# Side-chain replacements in a nanobody against a fatty acid kinase subunit A-like domain

A cysteine, set in a loop between an aspartate and a leucine, marks the site considered here on a bacterial fatty acid kinase subunit A-like middle domain-containing protein. All structures and binding outcomes below are computed predictions, and none has been measured experimentally.

Target sequence: MIEYKFDTQLLIEGKNLSEDDINEYITKNIEGDCLLAVGDEELIKIHFHTNTPWKVVEYCASLGEIYDIVIENMERQANGLKG

Starting nanobody (VHH): QVQLVESGGGLVQAGGSLRLSCAASGFTGSIQFVAWFRRAPGKEREFVAAIHWNRDWTFYTDSVKGRFTISRDHAKNTVSLQMNSLRPEDTAVYYCAASTLRYLSVKPSNYDYWGQGTRVTVSA

Folding the sequences together gives this model.
Amino acid sequence: MIEYKFDTQLLIEGKNLSEDDINEYITKNIEGDCLLAVGDEELIKIHFHTNTPWKVVEYCASLGEIYDIVIENMERQANGLKG
Amino acid sequence: QVQLVESGGGLVQAGGSLRLSCAASGFTGSIQFVAWFRRAPGKEREFVAAIHWNRDWTFYTDSVKGRFTISRDHAKNTVSLQMNSLRPEDTAVYYCAASTLRYLSVKPSNYDYWGQGTRVTVSA
Repeated sequence: MIEYKFDTQLLIEGKNLSEDDINEYITKNIEGDCLLAVGDEELIKIHFHTNTPWKVVEYCASLGEIYDIVIENMERQANGLKG
Repeated sequence: QVQLVESGGGLVQAGGSLRLSCAASGFTGSIQFVAWFRRAPGKEREFVAAIHWNRDWTFYTDSVKGRFTISRDHAKNTVSLQMNSLRPEDTAVYYCAASTLRYLSVKPSNYDYWGQGTRVTVSA
């Protein structure tokens, strides 16, 4: 039913951040769906549905300071459980 | 071959509502996102809202959150924008656009297909 279990969201604060570079990297290197990387050179918001959220966190941490990190298991939520 | 036609624009008083519709034809399996952009007089096109064509996922610019709702109907091949609590600053030509990118973009340059636009005027 749910192809990508984890709703992965976070903020990246840094310098010279590139929406295009981040969207391209995640699209090419991490399997998932519903990707958003939006913001400016100093702050970018990330949203991604994936089964490998740790890869998203690791990559984003290499770009700057990450915070407001939320990872929720949508498969559990669909079954009435805490994600 | 992909064609997008907007409708539903018009003149409305502040606080009022309008529902825009985007009729799509020629969609293939490659379309991932449909979005609404708007262009106010003397300004560049700006992102309003987008919806994933196949997933239950939407995204809104901050200024319209809670007031606008984007939705889609696969049976009718339409995307709609319900605009409530309209303000004079919402006055613009509204455009429907579609993208084949595998990620949601707020940049007009990342959308491959565009409608002609429908004018919305919100009077004080």

Numbering runs sequentially along each chain, not by an antibody scheme. The target's loop holds Asp33, Cys34 and Leu35 and leads into a strand bearing Leu36 and Val38. A helix contributes Glu19, Asp20, Asn23, Glu24 and Thr27, while Glu3, Tyr4 and His47 complete the site. Each design makes one replacement in the parent sequence, meaning the best nanobody so far, and is compared with it.

1. R102N, in CDR3, comes out behind in the prediction. The binder's Arg102 rests against Thr27 of the target helix, whereas the asparagine design cannot be placed on the target with confidence. The shorter side chain may be unable to reach the helix, and Arg102 stays.

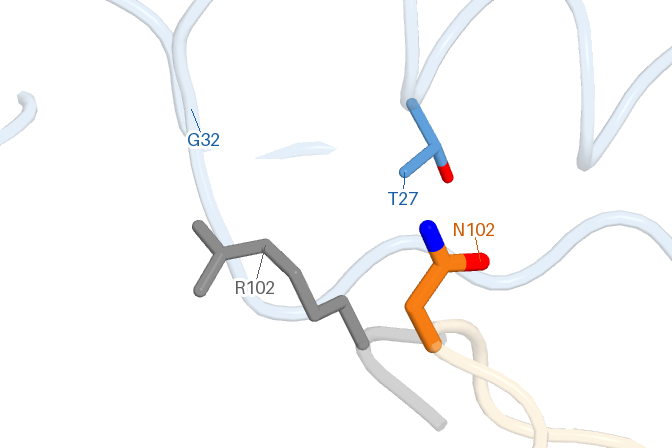
R102N beside target Thr27 and Gly32, with the old side chain in gray, the new one in orange and target residues in blue. These views use one predicted model apiece and draw its polar contacts as dashes; the text follows the consensus of the predictions, so the two can differ.

2. W57I, in CDR2, is expected to reduce affinity greatly. The binder's Trp57 lies across target Cys34, Leu35, Leu36 and His47, and with isoleucine no reliable binding mode emerges. Isoleucine is also hydrophobic, so the breadth of the flat indole ring probably matters. The parent sequence is unchanged.

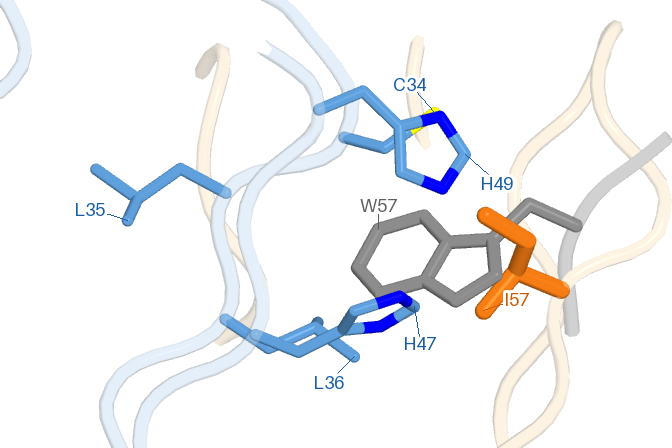
W57I with target Cys34, Leu35, Leu36, His47 and His49.

3. V34M, in CDR1, is predicted to be neutral. Neither valine nor methionine at this binder position makes a lasting contact with the target, which may be why the exchange matters so little. Valine is retained.

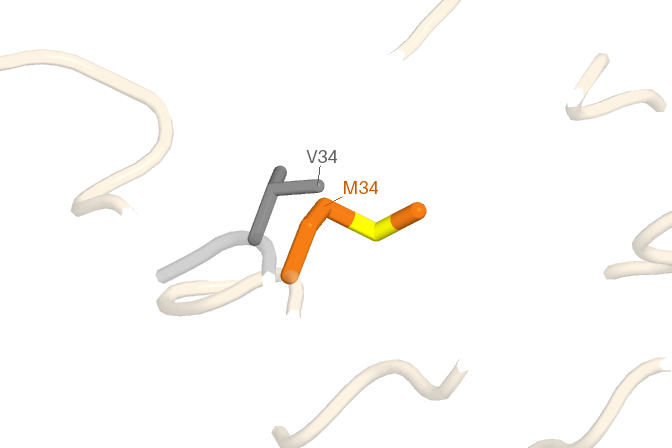
V34M, with no target residue near enough to be drawn.

4. With N110K, in CDR3, predicted affinity increases greatly. The binder's Asn110 has no consistent partner on the target, but Lys110 forms a salt bridge with target Asp20. Lysine appears to supply both the reach and the positive charge to join the binder's Lys107 at this acidic stretch of helix. This design becomes the parent sequence.

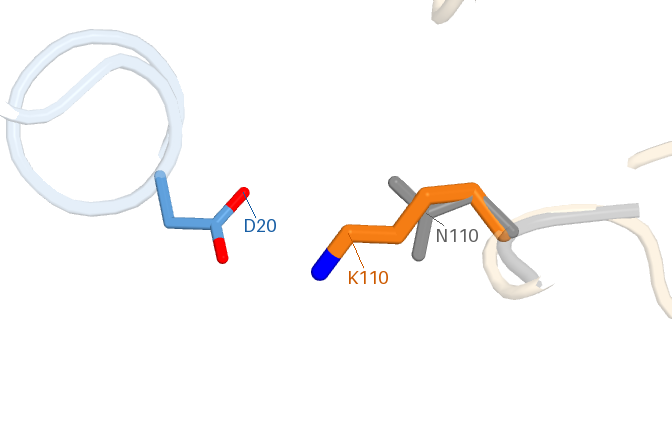
N110K beside target Asp20.

5. L104F, in CDR3, is predicted to be strongly deleterious. The binder's Leu104 sits against target Leu36 and makes a backbone-to-backbone hydrogen bond with target Leu35. Phenylalanine keeps the Leu36 contact but loses the bond. CDR2 also rearranges: Arg55 loses its packing against target Asp33 and Cys34, Trp57 trades target Leu36 for Asp33, and Phe59 picks up target Cys34 and Leu35. The bulkier ring plausibly pushes the two backbones apart. Leu104 stays.

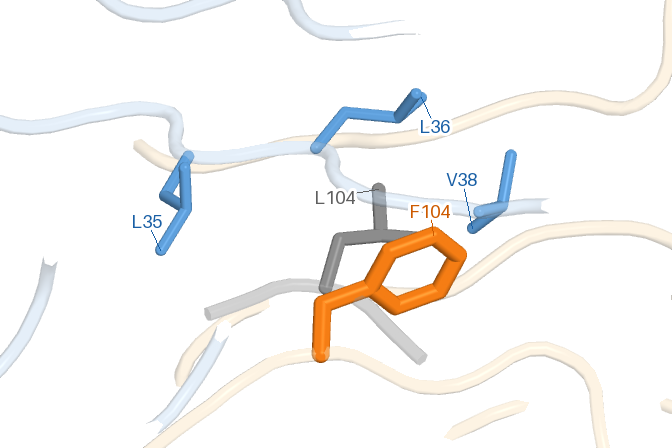
L104F with target Leu35, Leu36 and Val38.

6. R102K leaves predicted affinity about the same. Lysine leans on target Thr27 as arginine does, suggesting that a long, positively charged side chain serves here with or without a guanidinium group. The parent sequence keeps arginine.

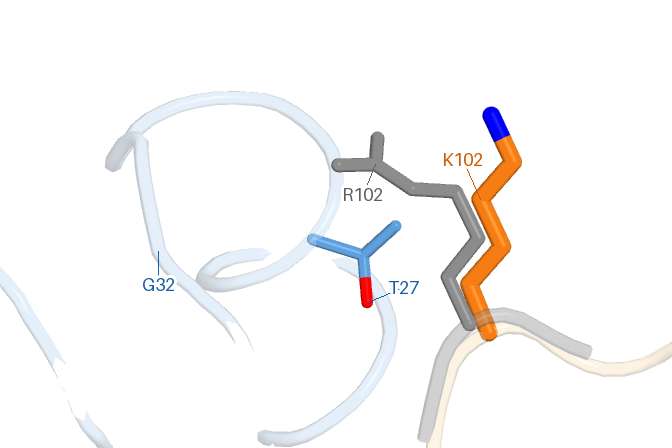
R102K near target Thr27 and Gly32.

7. W57T comes out far behind in the prediction. In place of tryptophan's contacts with target Cys34, Leu35, Leu36 and His47, there is no dependable model of the complex. Threonine, like isoleucine, is β-branched and much smaller than tryptophan, and presumably cannot cover this surface. The replacement is set aside.

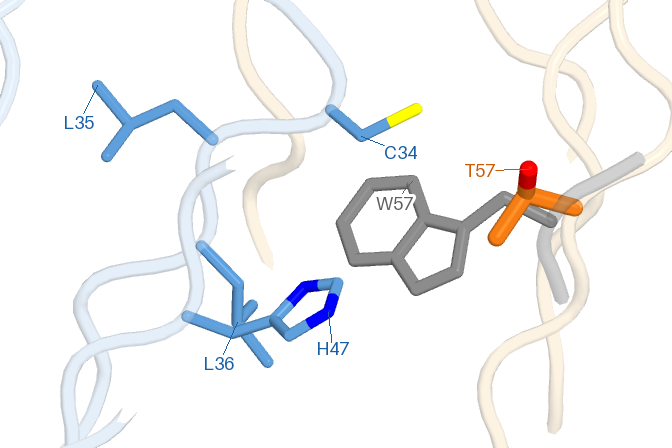
W57T with target Cys34, Leu35, Leu36 and His47.

8. L104S is expected to hurt binding severely. Leucine provides the contact with target Leu36 and the backbone bond to target Leu35, while the serine design has no well-defined position on the target. Serine has the same backbone groups, so nonpolar packing may be what holds them in place. Together with L104F, this suggests a need for a medium-sized hydrophobic side chain, and leucine remains.

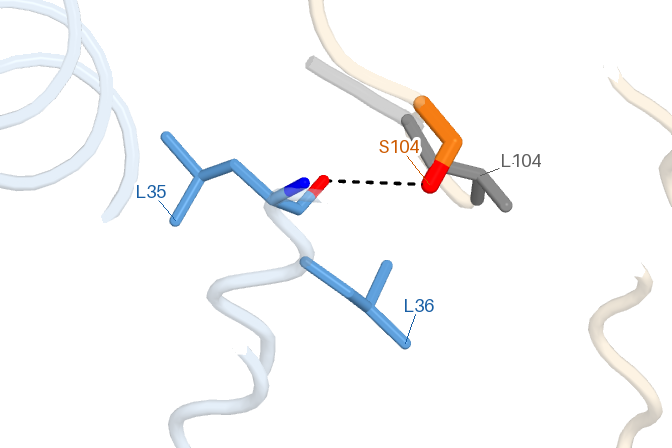
L104S beside target Leu35 and Leu36.

9. Predicted affinity decreases with R102G. Where arginine lies against target Thr27, glycine only grazes Thr27 and Leu35. The asparagine, lysine and glycine results all fit a preference for a long side chain, although they do not separate length from charge. Arg102 is kept.

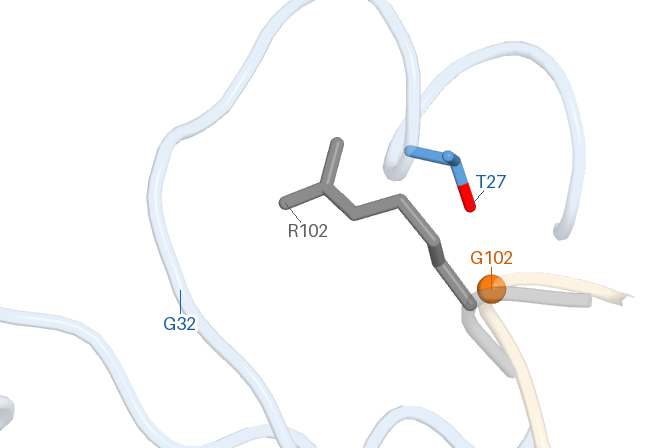
R102G near target Thr27 and Gly32.

10. F33Y, in CDR1, is predicted to be beneficial. The binder's Phe33 makes no persistent contact, whereas Tyr33 brushes target Cys34 and Leu35. In CDR2, His52 now meets target Cys34, and Trp57 forms a hydrogen bond with target His47. Because tyrosine's own contact is so light, its hydroxyl may act partly by settling these neighbors. Tyr33 joins Lys110 in the parent sequence.

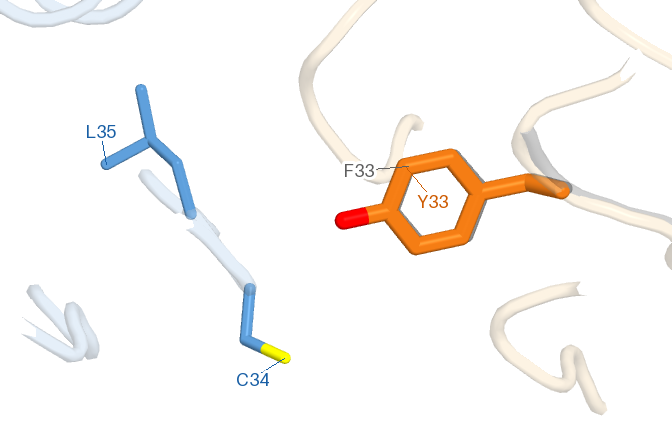
F33Y with target Cys34 and Leu35.

11. Y103A, in CDR3, is expected to reduce affinity sharply. The binder's Tyr103 touches both Asn23 in the target helix and Leu35 in the target loop, and with alanine the complex is no longer modelled reliably. A methyl group is probably too small to span the two. Tyrosine stays.

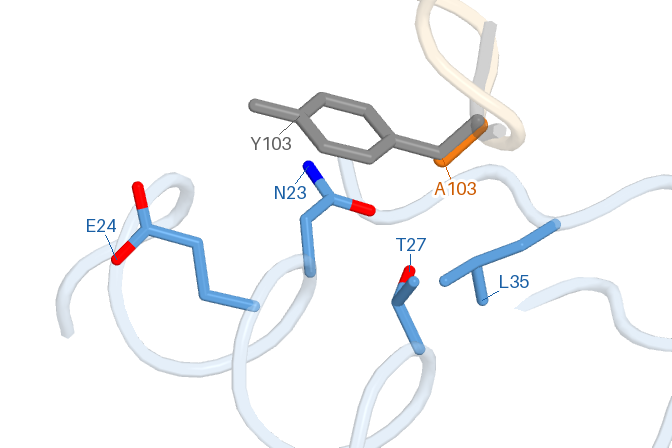
Y103A laid onto the parent's pose, with target Asn23, Glu24, Thr27 and Leu35.

12. Y103N also falls far behind in the prediction. Asparagine can form hydrogen bonds, yet it yields no trustworthy placement of the nanobody. Polarity alone seems a poor substitute for a large ring lying against target Asn23 and Leu35, and the parent sequence stands.

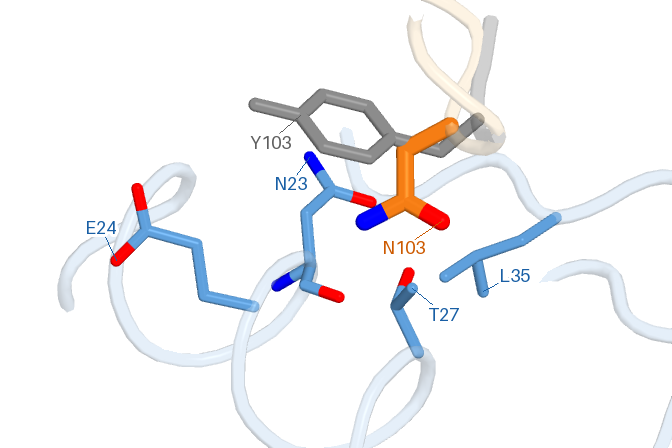
Y103N superimposed on the parent's pose, with target Asn23, Glu24, Thr27 and Leu35.

13. F59T, in CDR2, is expected neither to help nor to hurt. The binder's Phe59 presses on target Leu36, which threonine only just reaches, while the binder's His52 gains packing and a hydrogen bond with target Asp33. Either these changes offset each other or the ring contributes little. Phe59 is retained.

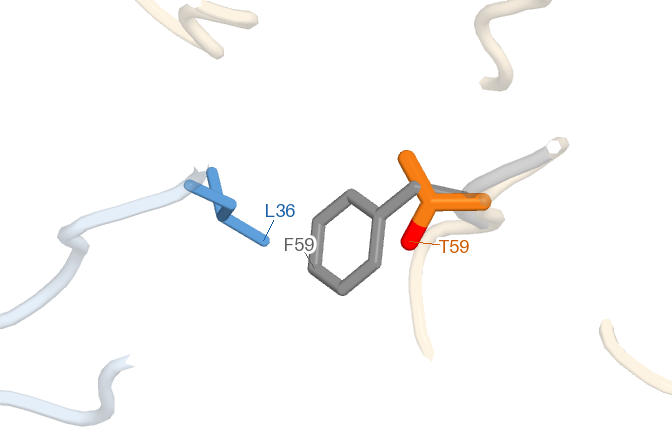
F59T beside target Leu36.

14. K107R, in CDR3, is predicted to be highly deleterious. The binder's Lys107 forms salt bridges with target Glu19 and Asp20, but the arginine design finds no convincing fit despite having the same charge. The contacts do not show why, though the larger, flat guanidinium group may fit poorly where lysine's compact amino group sits. Lysine stays.

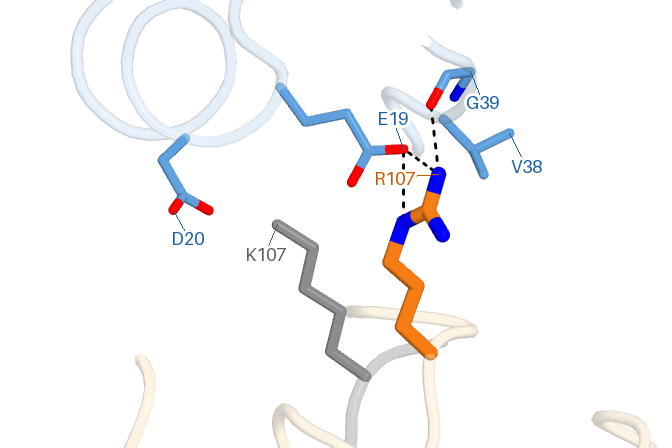
K107R with target Glu19, Asp20, Val38 and Gly39.

15. V106L, in CDR3, is expected to enhance affinity. Both side chains contact Val38 of the target strand, but leucine is longer and may fill the space more snugly. Elsewhere, the binder's Lys107 gains packing against target Glu19, and its His52 gains packing and a hydrogen bond with target Asp33. Leu106 is carried into the parent sequence.

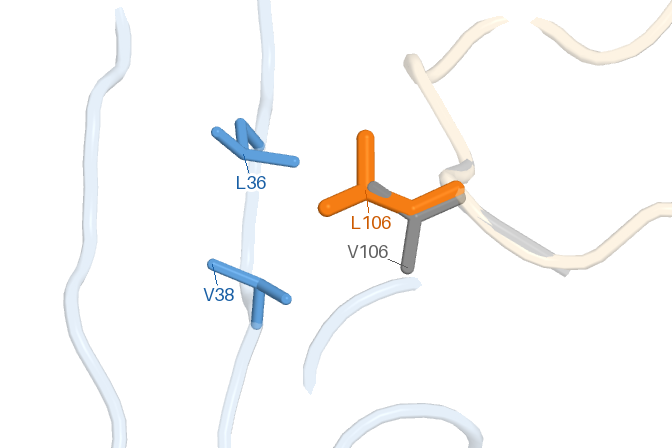
V106L with target Leu36 and Val38.

16. Y33F, which restores the starting residue, comes out behind in the prediction. Tyrosine's light contacts with target Asp33, Cys34 and Leu35 disappear, and the binder's His52 loses its packing against Asp33. The hydroxyl is thus favored with either valine or leucine at binder position 106, perhaps because it supports His52. Tyr33 is kept.

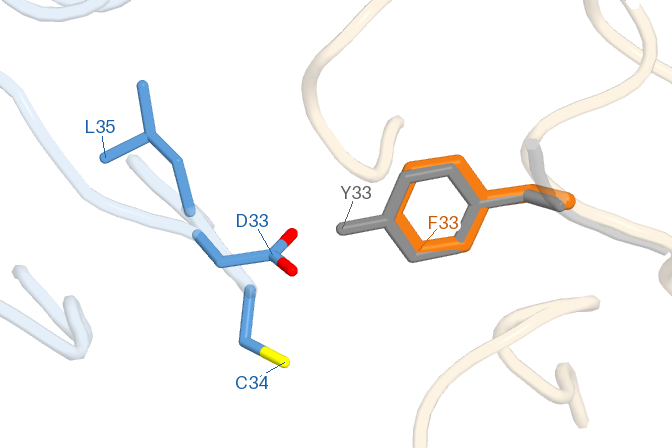
Y33F with target Asp33, Cys34 and Leu35.

17. With R55G, in CDR2, predicted affinity decreases. The binder's Arg55 lies along target Glu3, Tyr4, Asp33 and Cys34 and forms salt bridges with both acidic residues. Glycine keeps none of these contacts, and the binder's His52 loses its hydrogen bond to Asp33. A new hydrogen bond from binder Tyr33 to the backbone of target Cys34 apparently does not make up the loss. Arg55 stays.

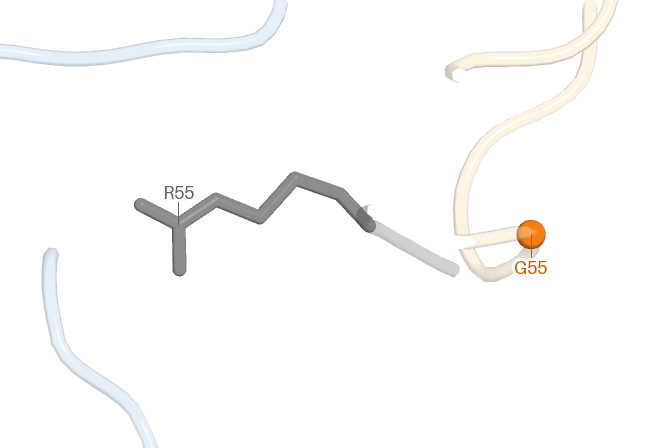
R55G with the old binder laid onto the new pose and no target residue near enough to be drawn.

The best of the series is design 15, which combines F33Y, V106L and N110K. It comes out far ahead of the starting nanobody in the prediction, and its interface is modelled with confidence.

Final sequence: QVQLVESGGGLVQAGGSLRLSCAASGFTGSIQYVAWFRRAPGKEREFVAAIHWNRDWTFYTDSVKGRFTISRDHAKNTVSLQMNSLRPEDTAVYYCAASTLRYLSLKPSKYDYWGQGTRVTVSA

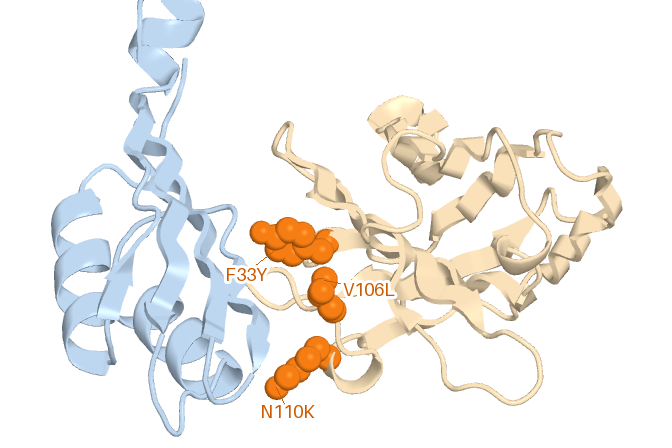
The whole final complex, with the target in pale blue, the binder in pale orange and side chains that differ from the start as orange spheres.

Against this target, the predictions favor closely fitted hydrophobic side chains over the loop and strand from Cys34 to Val38. On the binder, these are a broad tryptophan at 57, a leucine at 104 whose backbone pairs with target Leu35, and leucine in preference to valine at 106. The binder's Tyr103 links the target loop to the helix and, in the final model, also forms a hydrogen bond with target Glu24. At binder position 33, tyrosine is preferred to phenylalanine.

Around this center, the predictions favor positive charges facing the acidic patches: binder Lys107 at target Glu19 and Asp20, Lys110 at Asp20, and Arg55 at Glu3 and Asp33. Binder position 102 accepts either arginine or lysine against target Thr27, while positions 34 and 59 tolerate the one replacement tried at each. The changes to avoid, as predicted, are shortening the side chain at 55 or 102 and, above all, shrinking the aromatic residues at 57 or 103, placing a bulky ring or a small polar group at 104, and exchanging Lys107 for arginine.